Editing a minibinder against ribosomal protein eS6

A phenylalanine on a proline-rich loop stood out on an otherwise largely strand-built face of the target, small ribosomal subunit protein eS6 from Methanocaldococcus jannaschii.

Target sequence: MPTAKFVVADPKTGRCYQIEADNTPLVGKKIGEVFDGKIIGLEGYKLQIRGGTDSSGFPMRPDIHGSRKVRVLLSAPPGFKPKRKGERRRKTVRGNTIAPDIVQINVKVVEYGEKSIPELLGLEGGENQEQ

Starting binder, 75 residues: DEYPYFNFNEESENAKELQDFIKKNYYDMKKYAEEEYGYDLIDFKMFLTTAYNISVDKGYSPEEFLELFKDYLQQ

In silico complex, binder last:
């Protein structure tokens, strides 16, 4: 399925929302790019791509260009403490460009529309997803 | 804080276990993200939600979830 789960961060309220939407309009865009929230149902909003995760669970990195998986060797601190038996830790990551197999996309609100996100999602009145 | 908002609609035993772990450890994870990496509340919540979703999809234990969360903070 071409849908992805968008994790929408709202800095004003400190809340995150999850929206399932078609990721096709974002294919080819990079971490840091701003797009019109209408494509995920947030009309009037502008959202910045902060990252994402592919169907295999590998995260995107802003410092790696392209949309391919890359293996990186981490050999020293900070962030990695090598063990003698394990030598170095090889981590698989994704480039900074949205591809069709990016199934989770992290975005942050950078411009607000007239309606609140709960209103656009139908969450008003205390009705959340399932209990 | 607003940890109950995570939209916990997954019903599997794995998902409920992760939800309970997050509820119990929310403040400690938030403090770690803020103190060790300087992330604000919204960035913390975004990383937490992402790690949770992946962990549910992959069937990760709370320990594996926590490792994934910590990896996300480093990148």
């Amino acid at each position: 399925m071409p849908t992805a789960k968008f994790v929408v961060a709202d800095p004003k309220t400190g809340r995150c929302y999850q929206i399932e939407a078609d990721n096709t309009p974002l294919v080819g865009k990079k971490i840091g790019e701003v797009f019109d929230g209408k494509i995920i149902g947030l009309e009037g909003y502008k959202l910045q791509i902060r990252g994402g995760t592919d169907s295999s669970g590998f995260p995107m990195r802003p410092d790696i260009h392209g949309s391919r998986k890359v293996r990186v060797l981490l050999s020293a601190p900070p962030g990695f403490k090598p063990k003698r038996k394990g030598e170095r830790r090889r981590k698989t990551v994704r480039g900074n460009t949205i591809a069709p197999d990016i199934v989770q996309i992290n975005v942050k609100v950078v411009e607000y529309g007239e309606k609140s996100i709960p209103e656009l999602l139908g969450l008003e009145g205390g009705e959340n997803q399932e209990q | 804080d607003e940890y109950p908002y995570f939209n916990f609609n997954e019903e599997s035993e794995n998902a409920k276990e992760l939800q309970d772990f997050i509820k119990k450890n929310y403040y400690d994870m938030k403090k770690y993200a803020e103190e060790e990496y300087g992330y604000d509340l919204i960035d913390f919540k975004m990383f937490l939600t992402t790690a949770y979703n992946i962990s549910v999809d992959k069937g990760y234990s709370p320990e594996e979830f926590l490792e994934l969360f910590k990896d996300y903070l480093q990148q």

All structures and binding outcomes here were computed, not measured. In each round a script edited the best design so far, called the template.

At the start, binder helix 2 lay across the target's strands. Its Ile42 and Met46 supplied nonpolar contacts, Asp43 formed a salt bridge with target Arg50, and Thr50 and Asn53 hydrogen-bonded to the target's amide side chains. On helix 3, binder Asp71 paired with target Lys91.

Round 1. The edit p.Ile42Leu left predicted binding about the same, and the template stayed. Like isoleucine, leucine lay against target Ala9, Asp10, Pro11 and Gly14, though it lost Arg15. This patch apparently accepted either branching pattern in a nonpolar side chain of that size.

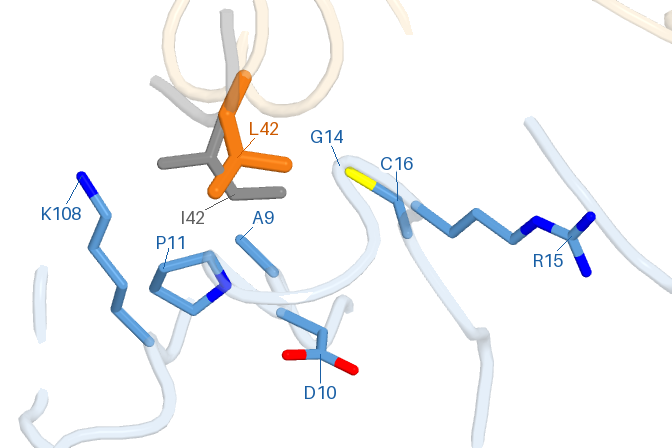
The edit p.Ile42Leu, with the old side chain in gray, the new one in orange and target residues, including Ala9, Pro11 and Arg15, in blue. Here and below, any dashes link polar atoms that lie close in one sampled model; a bond that most other predictions lack is treated as absent in the text.

Round 2. Together, p.Ile42Tyr, p.Asp43Gln and p.Thr49Leu on helix 2 gave a predicted loss and were dropped. The binder could not be placed reliably, so its new contacts were unknown. A bulky ring near target Pro11, or removal of the charge facing target Arg50, might have hurt, but this round could not separate the edits.

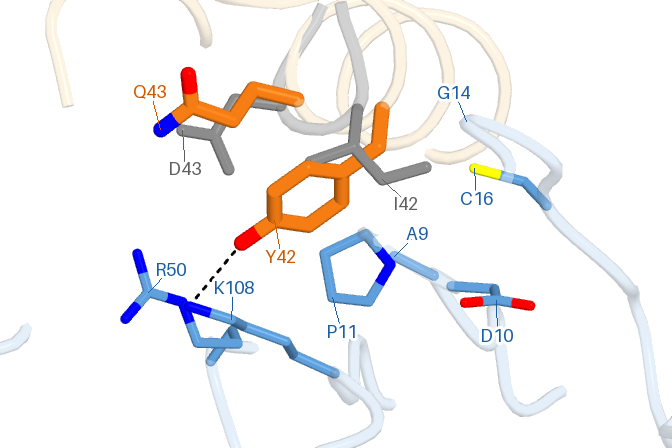
The edits p.Ile42Tyr and p.Asp43Gln near target Pro11, Arg50 and Lys108.

Round 3. Alone, p.Thr49Leu was level with the template by the score and was not kept. Threonine had touched target Val7 and Gln18, whereas leucine met only Gln18. This tolerance suggested that the previous loss had involved the other edits or their combination.

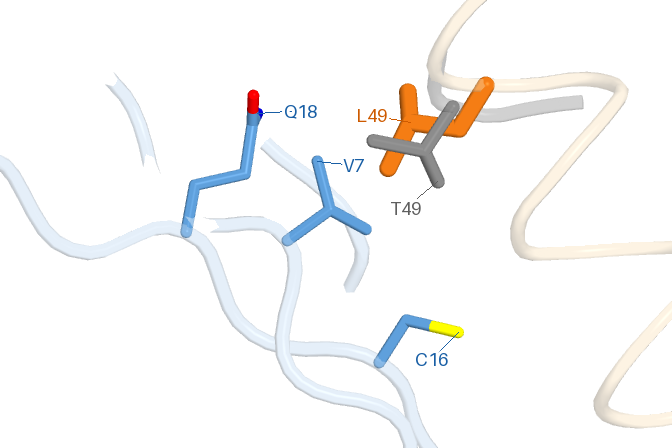
The edit p.Thr49Leu beside target Val7, Cys16 and Gln18.

Round 4. With p.Met46Ile, expected affinity hardly moved, and the template stood. Methionine had reached from helix 2 to target Val7, Ala9, Arg50 and Asn106. The variant's position on the target was uncertain, so the tie did not show that the shorter, branched isoleucine made the same contacts.

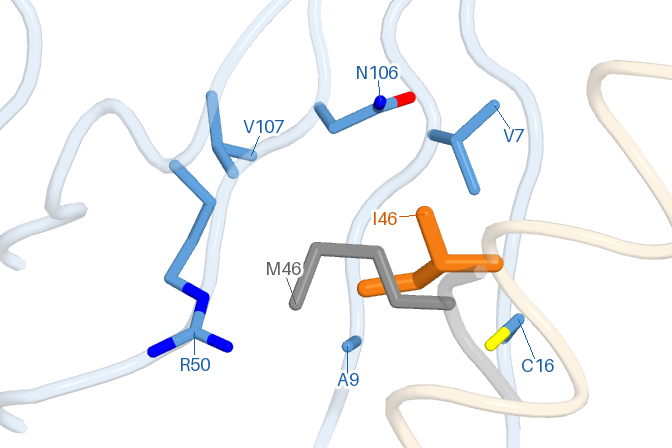
The edit p.Met46Ile among target Val7, Ala9, Arg50 and Asn106.

Round 5. Further along helix 2, p.Ile54Arg brought no clear predicted change and was set aside. Isoleucine had rested on target Thr53, while arginine hydrogen-bonded to the backbone of target Ser56. The whole binder also shifted, making this more than a local exchange of contacts.

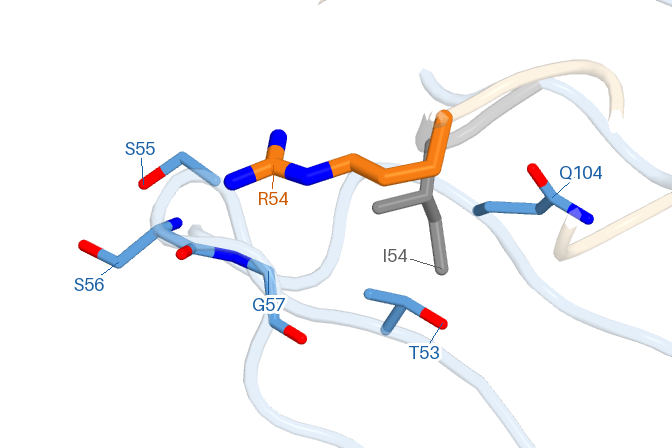
The edit p.Ile54Arg with target Thr53, Ser56 and Gly57.

Round 6. The p.Thr49Gln variant was predicted to bind more tightly and became the template. The longer, still polar glutamine touched target Val7 and Gln18 just as threonine had, so local contacts did not explain the gain. Elsewhere, binder Asp28, Met29 and Leu66 gathered around Phe80, the target's loop phenylalanine. Covering that ring may have helped.

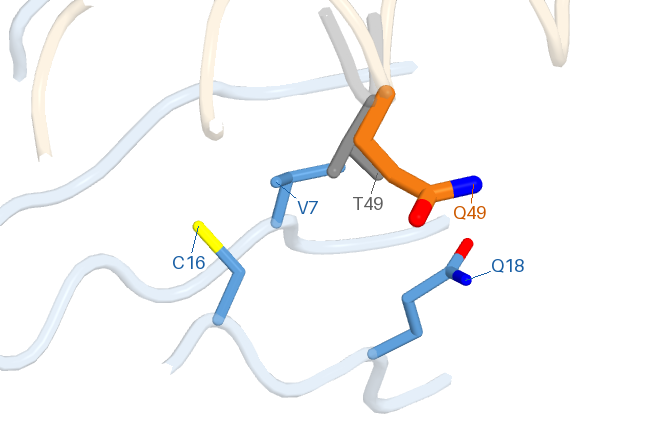
The edit p.Thr49Gln facing target Val7, Cys16 and Gln18.

Round 7. On helix 3, p.Leu66Tyr was predicted to be neutral and was not adopted. Leucine had touched target Phe80, but the larger tyrosine found no stable partner, and binder Asp28 and Met29 also left the ring. New backbone hydrogen bonds from the binder's N-terminal loop to target Gln131 may have compensated.

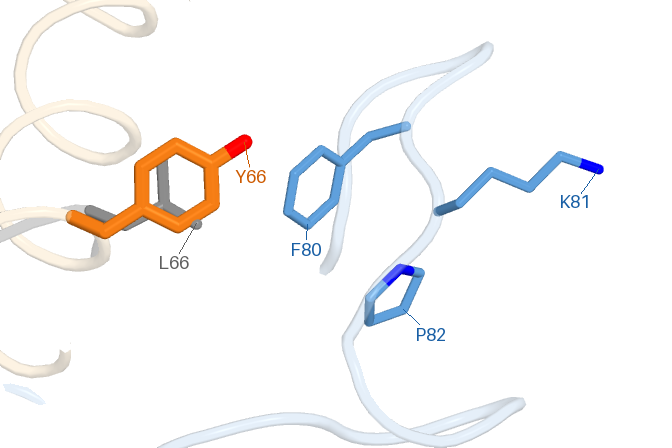
The edit p.Leu66Tyr with target Phe80, Lys81 and Pro82.

Round 8. The edit p.Asn53Thr was expected to reduce affinity sharply and was discarded. From helix 2, asparagine had hydrogen-bonded to both Gln18 and Gln104 of the target. With threonine, no dependable binding arrangement emerged. Its short, branched side chain probably could not replace an amide that both reaches further and offers separate donor and acceptor groups.

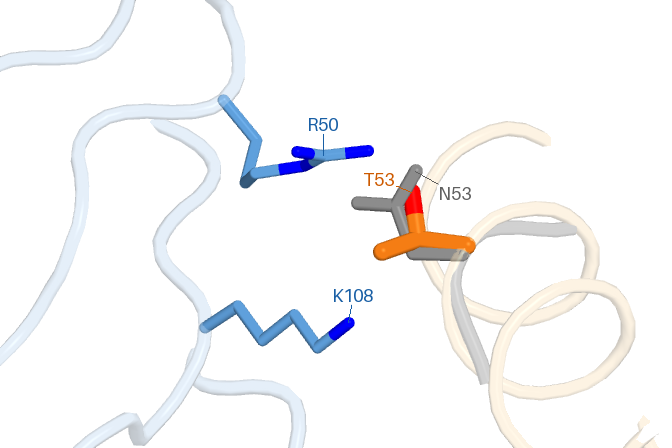
The edit p.Asn53Thr, with the old binder laid onto the new pose, near target Arg50 and Lys108.

Round 9. The edit p.Ile54Met produced a predicted gain and was carried forward. Isoleucine had contacted target Thr53 and Gln104, whereas methionine settled against Gly57. The backbone of binder Thr50 gained a hydrogen bond to target Gln104, and binder Tyr72 moved its hydrogen bond from target Thr53 to the Gly57 backbone. A flexible, unbranched and nonpolar chain may have suited this glycine, which leaves its backbone open to close approach.

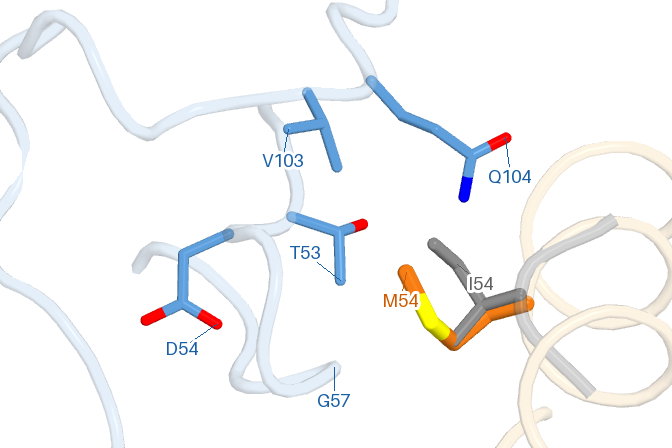
The edit p.Ile54Met beside target Thr53, Gly57 and Gln104.

Round 10. At the end of helix 3, p.Gln74Trp made little difference to predicted binding and was not retained. Glutamine had only grazed target Arg61. Tryptophan lay against target Arg61, Leu74 and Pro77 and made a backbone hydrogen bond to Arg61. However, binder Asp43 lost its salt bridge to target Arg50, possibly cancelling the benefit.

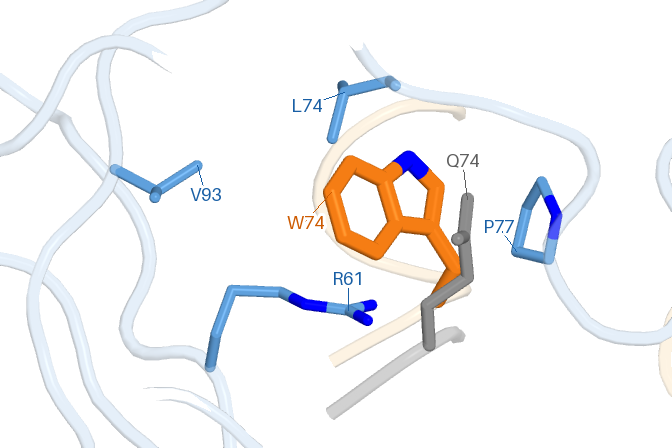
The edit p.Gln74Trp near target Arg61, Leu74 and Pro77.

Round 11. Also on helix 3, p.Lys70Ile tied with the template by the score and did not replace it. Lysine had spanned target Pro77 and Phe80, but the shorter isoleucine reached only Pro77. The positive charge appeared dispensable against this nonpolar patch.

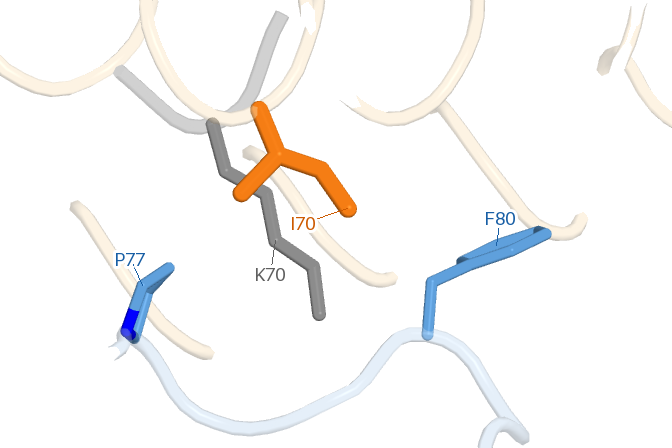
The edit p.Lys70Ile with target Pro77 and Phe80.

Round 12. The reversion p.Gln49Thr left expected affinity essentially unchanged, so glutamine stayed. Both residues touched target Val7 and Gln18. Glutamine's earlier advantage was no longer evident with binder Met54 present, suggesting that its value depended on the surrounding sequence.

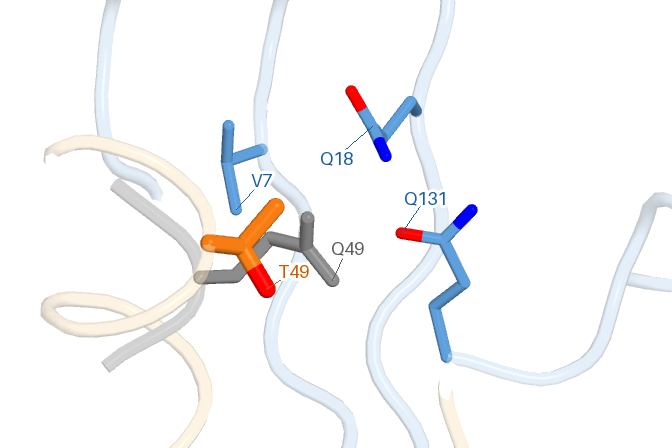
The edit p.Gln49Thr near target Val7, Gln18 and Gln131.

Round 13. For p.Lys70Leu, the prediction was neither gain nor loss, and the template held. Leucine preserved lysine's contacts with target Pro77 and Phe80. This fitted the idea that lysine had served here mainly through its hydrocarbon stem.

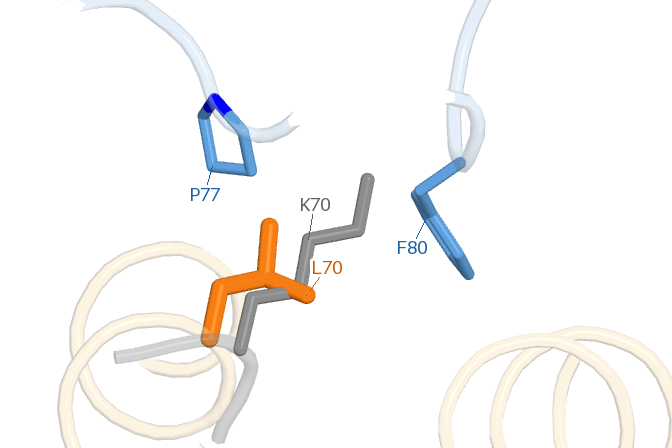
The edit p.Lys70Leu beside target Pro77 and Phe80.

Round 14. A variant combining p.Ile42Val, p.Gln49Ile and p.Met54Lys was predicted to bind far more weakly and was rejected. The old residues had contacted the target's Pro11 patch, its Val7 and Gln18, and its Gly57, respectively. The new complex was too uncertain to read. Disturbing both ends and the middle of the helix 2 contact face may have been too much, but no single edit could be blamed.

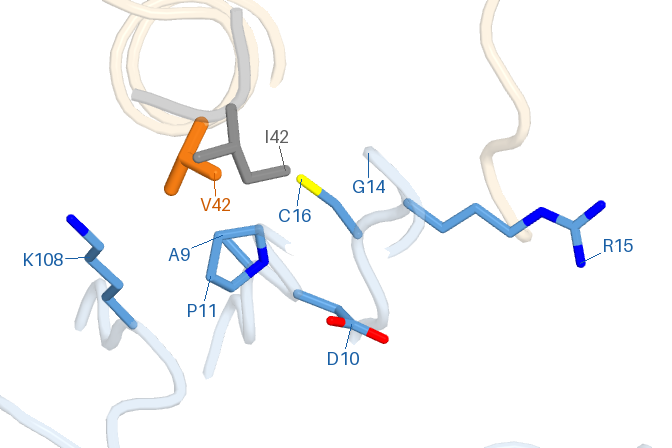
The edit p.Ile42Val among target Ala9, Pro11, Gly14 and Arg15.

Round 15. The edit p.Ile42Thr was about even with the template in predicted affinity and was passed over. The smaller, polar threonine kept target Asp10, Pro11 and Gly14 but lost Ala9 and Arg15. New hydrogen bonds from binder Tyr5 and Asn7 perhaps made up the difference.

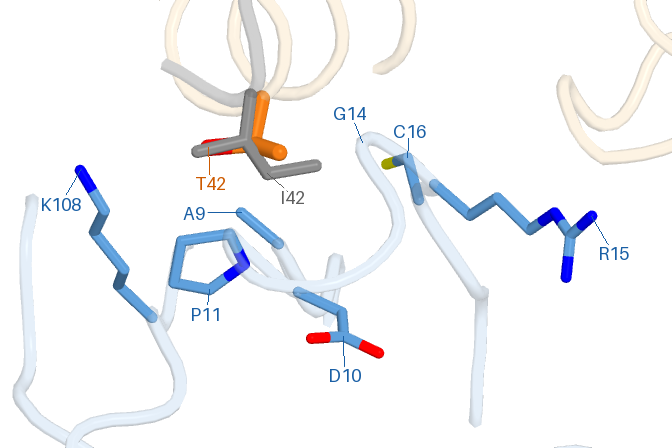
The edit p.Ile42Thr with target Ala9, Asp10, Pro11 and Gly14.

Round 16. In the binder's N-terminal loop, p.Asn7Tyr had no appreciable predicted effect and was left out. Asparagine had scarcely reached target Gln18. Tyrosine touched target Tyr17, Gln18, Leu123, Asn128 and Gln129 and hydrogen-bonded to Asn128. Much of that surface belonged to the target's probably mobile tail, which may explain the lack of benefit.

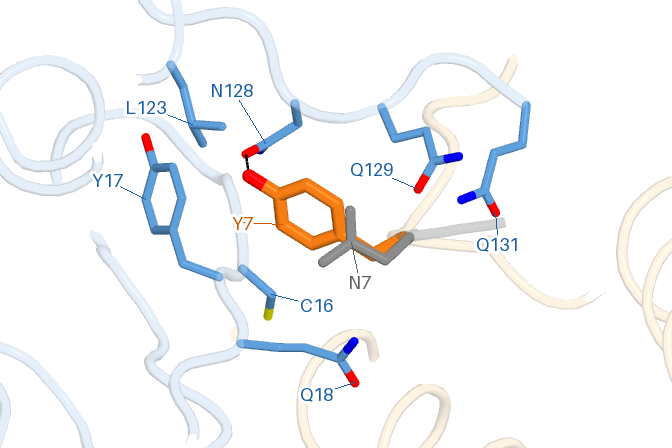
The edit p.Asn7Tyr near target Tyr17, Gln18, Leu123 and Asn128.

Round 17. The combination of p.Phe6Met, p.Gln49Thr and p.Lys70Ile was slightly superior by the score and became the template. In the binder's loop, Met6 touched target Gln131, where phenylalanine had lacked a lasting contact. Binder Thr49 kept target Val7 and Gln18, while Ile70 kept target Pro77 and lost Phe80. The latter two edits had each been neutral, but p.Phe6Met was never tried alone, so the small gain belonged to the set.

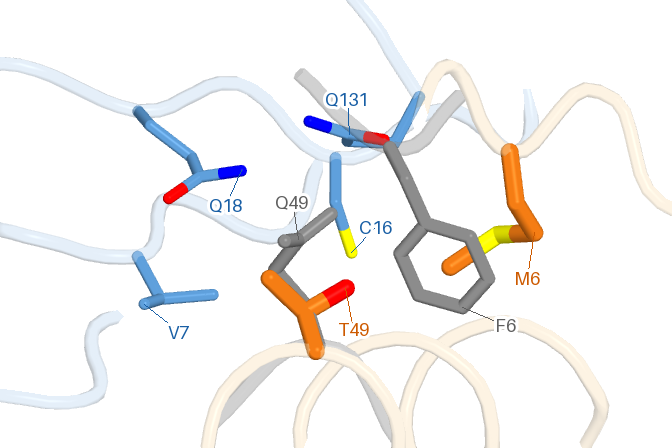
The edits p.Gln49Thr and p.Phe6Met with target Val7, Gln18 and Gln131.

Round 18. The edit p.Met46Leu was expected to reduce affinity, and methionine was retained. Leucine kept the contacts with target Ala9, Arg50 and Asn106 and added Val7, so its own contacts did not explain the loss. Nearby, binder Thr50 stopped packing against target Asn106, hinting that leucine's shape altered how helix 2 sat.

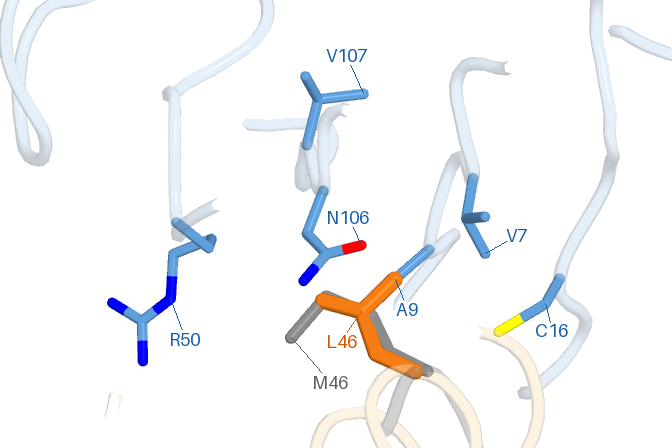
The edit p.Met46Leu facing target Val7, Ala9, Arg50 and Asn106.

Round 19. On helix 1, p.Met29Tyr was inferior by the score and was not taken up. Both side chains touched target Phe80, but with tyrosine, binder Glu67 lost its salt bridge to target Arg89. Binder Thr49 and Thr50 also lost packing against target Gln18 and Asn106, respectively. The rigid ring may have met Phe80 at the expense of fit elsewhere.

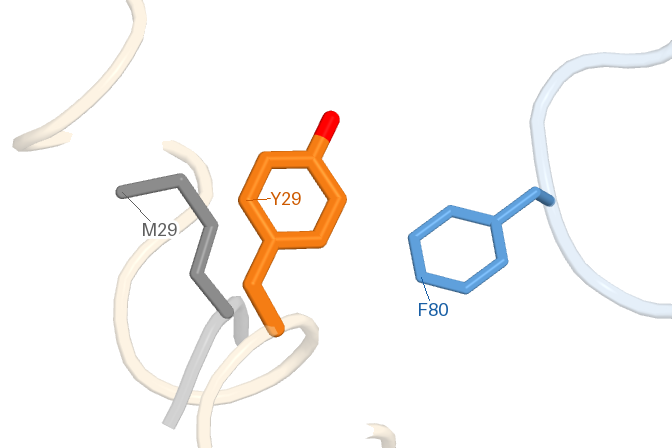
The edit p.Met29Tyr beside target Phe80.

The best design overall came from round 17: DEYPYMNFNEESENAKELQDFIKKNYYDMKKYAEEEYGYDLIDFKMFLTTAYNMSVDKGYSPEEFLELFIDYLQQ

It differed from the start by p.Phe6Met, p.Ile54Met and p.Lys70Ile, position 49 having returned to threonine. It was predicted to bind far more tightly than the starting design, with moderate confidence in the modelled interface.

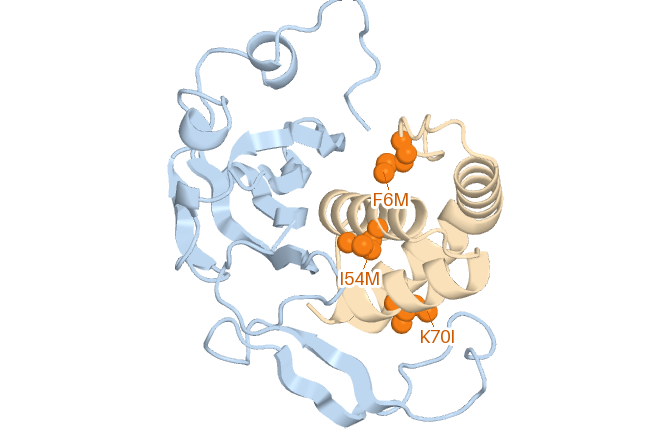
The final complex, with the target in pale blue, the binder in pale orange and side chains that differ from the start as orange spheres.

The predictions favored a helix laid across the target's strands with mixed polar and nonpolar contacts. The clearest preference was for an amide at binder position 53, where asparagine bridged target Gln18 and Gln104. Flexible methionines suited position 46, over target Ala9, Arg50 and Asn106, and position 54, against target Gly57. Binder Thr50 hydrogen-bonded to target Asn106, and the acidic Asp43, Glu67 and Asp71 met the target's arginines and lysines, though none of these four was edited alone.

At the target's loop, the predictions favored nonpolar cover, with binder Met29 and Leu66 on Phe80 and a hydrocarbon chain at position 70 on Pro77. Binder positions 42 and 49 tolerated several single edits, but both combinations that changed three helix 2 residues gave predicted losses. The predictions also argued against threonine at 53, leucine at 46 and tyrosine at 29. Large aromatics at the peripheral positions 7 and 74 added contacts without improving expected affinity.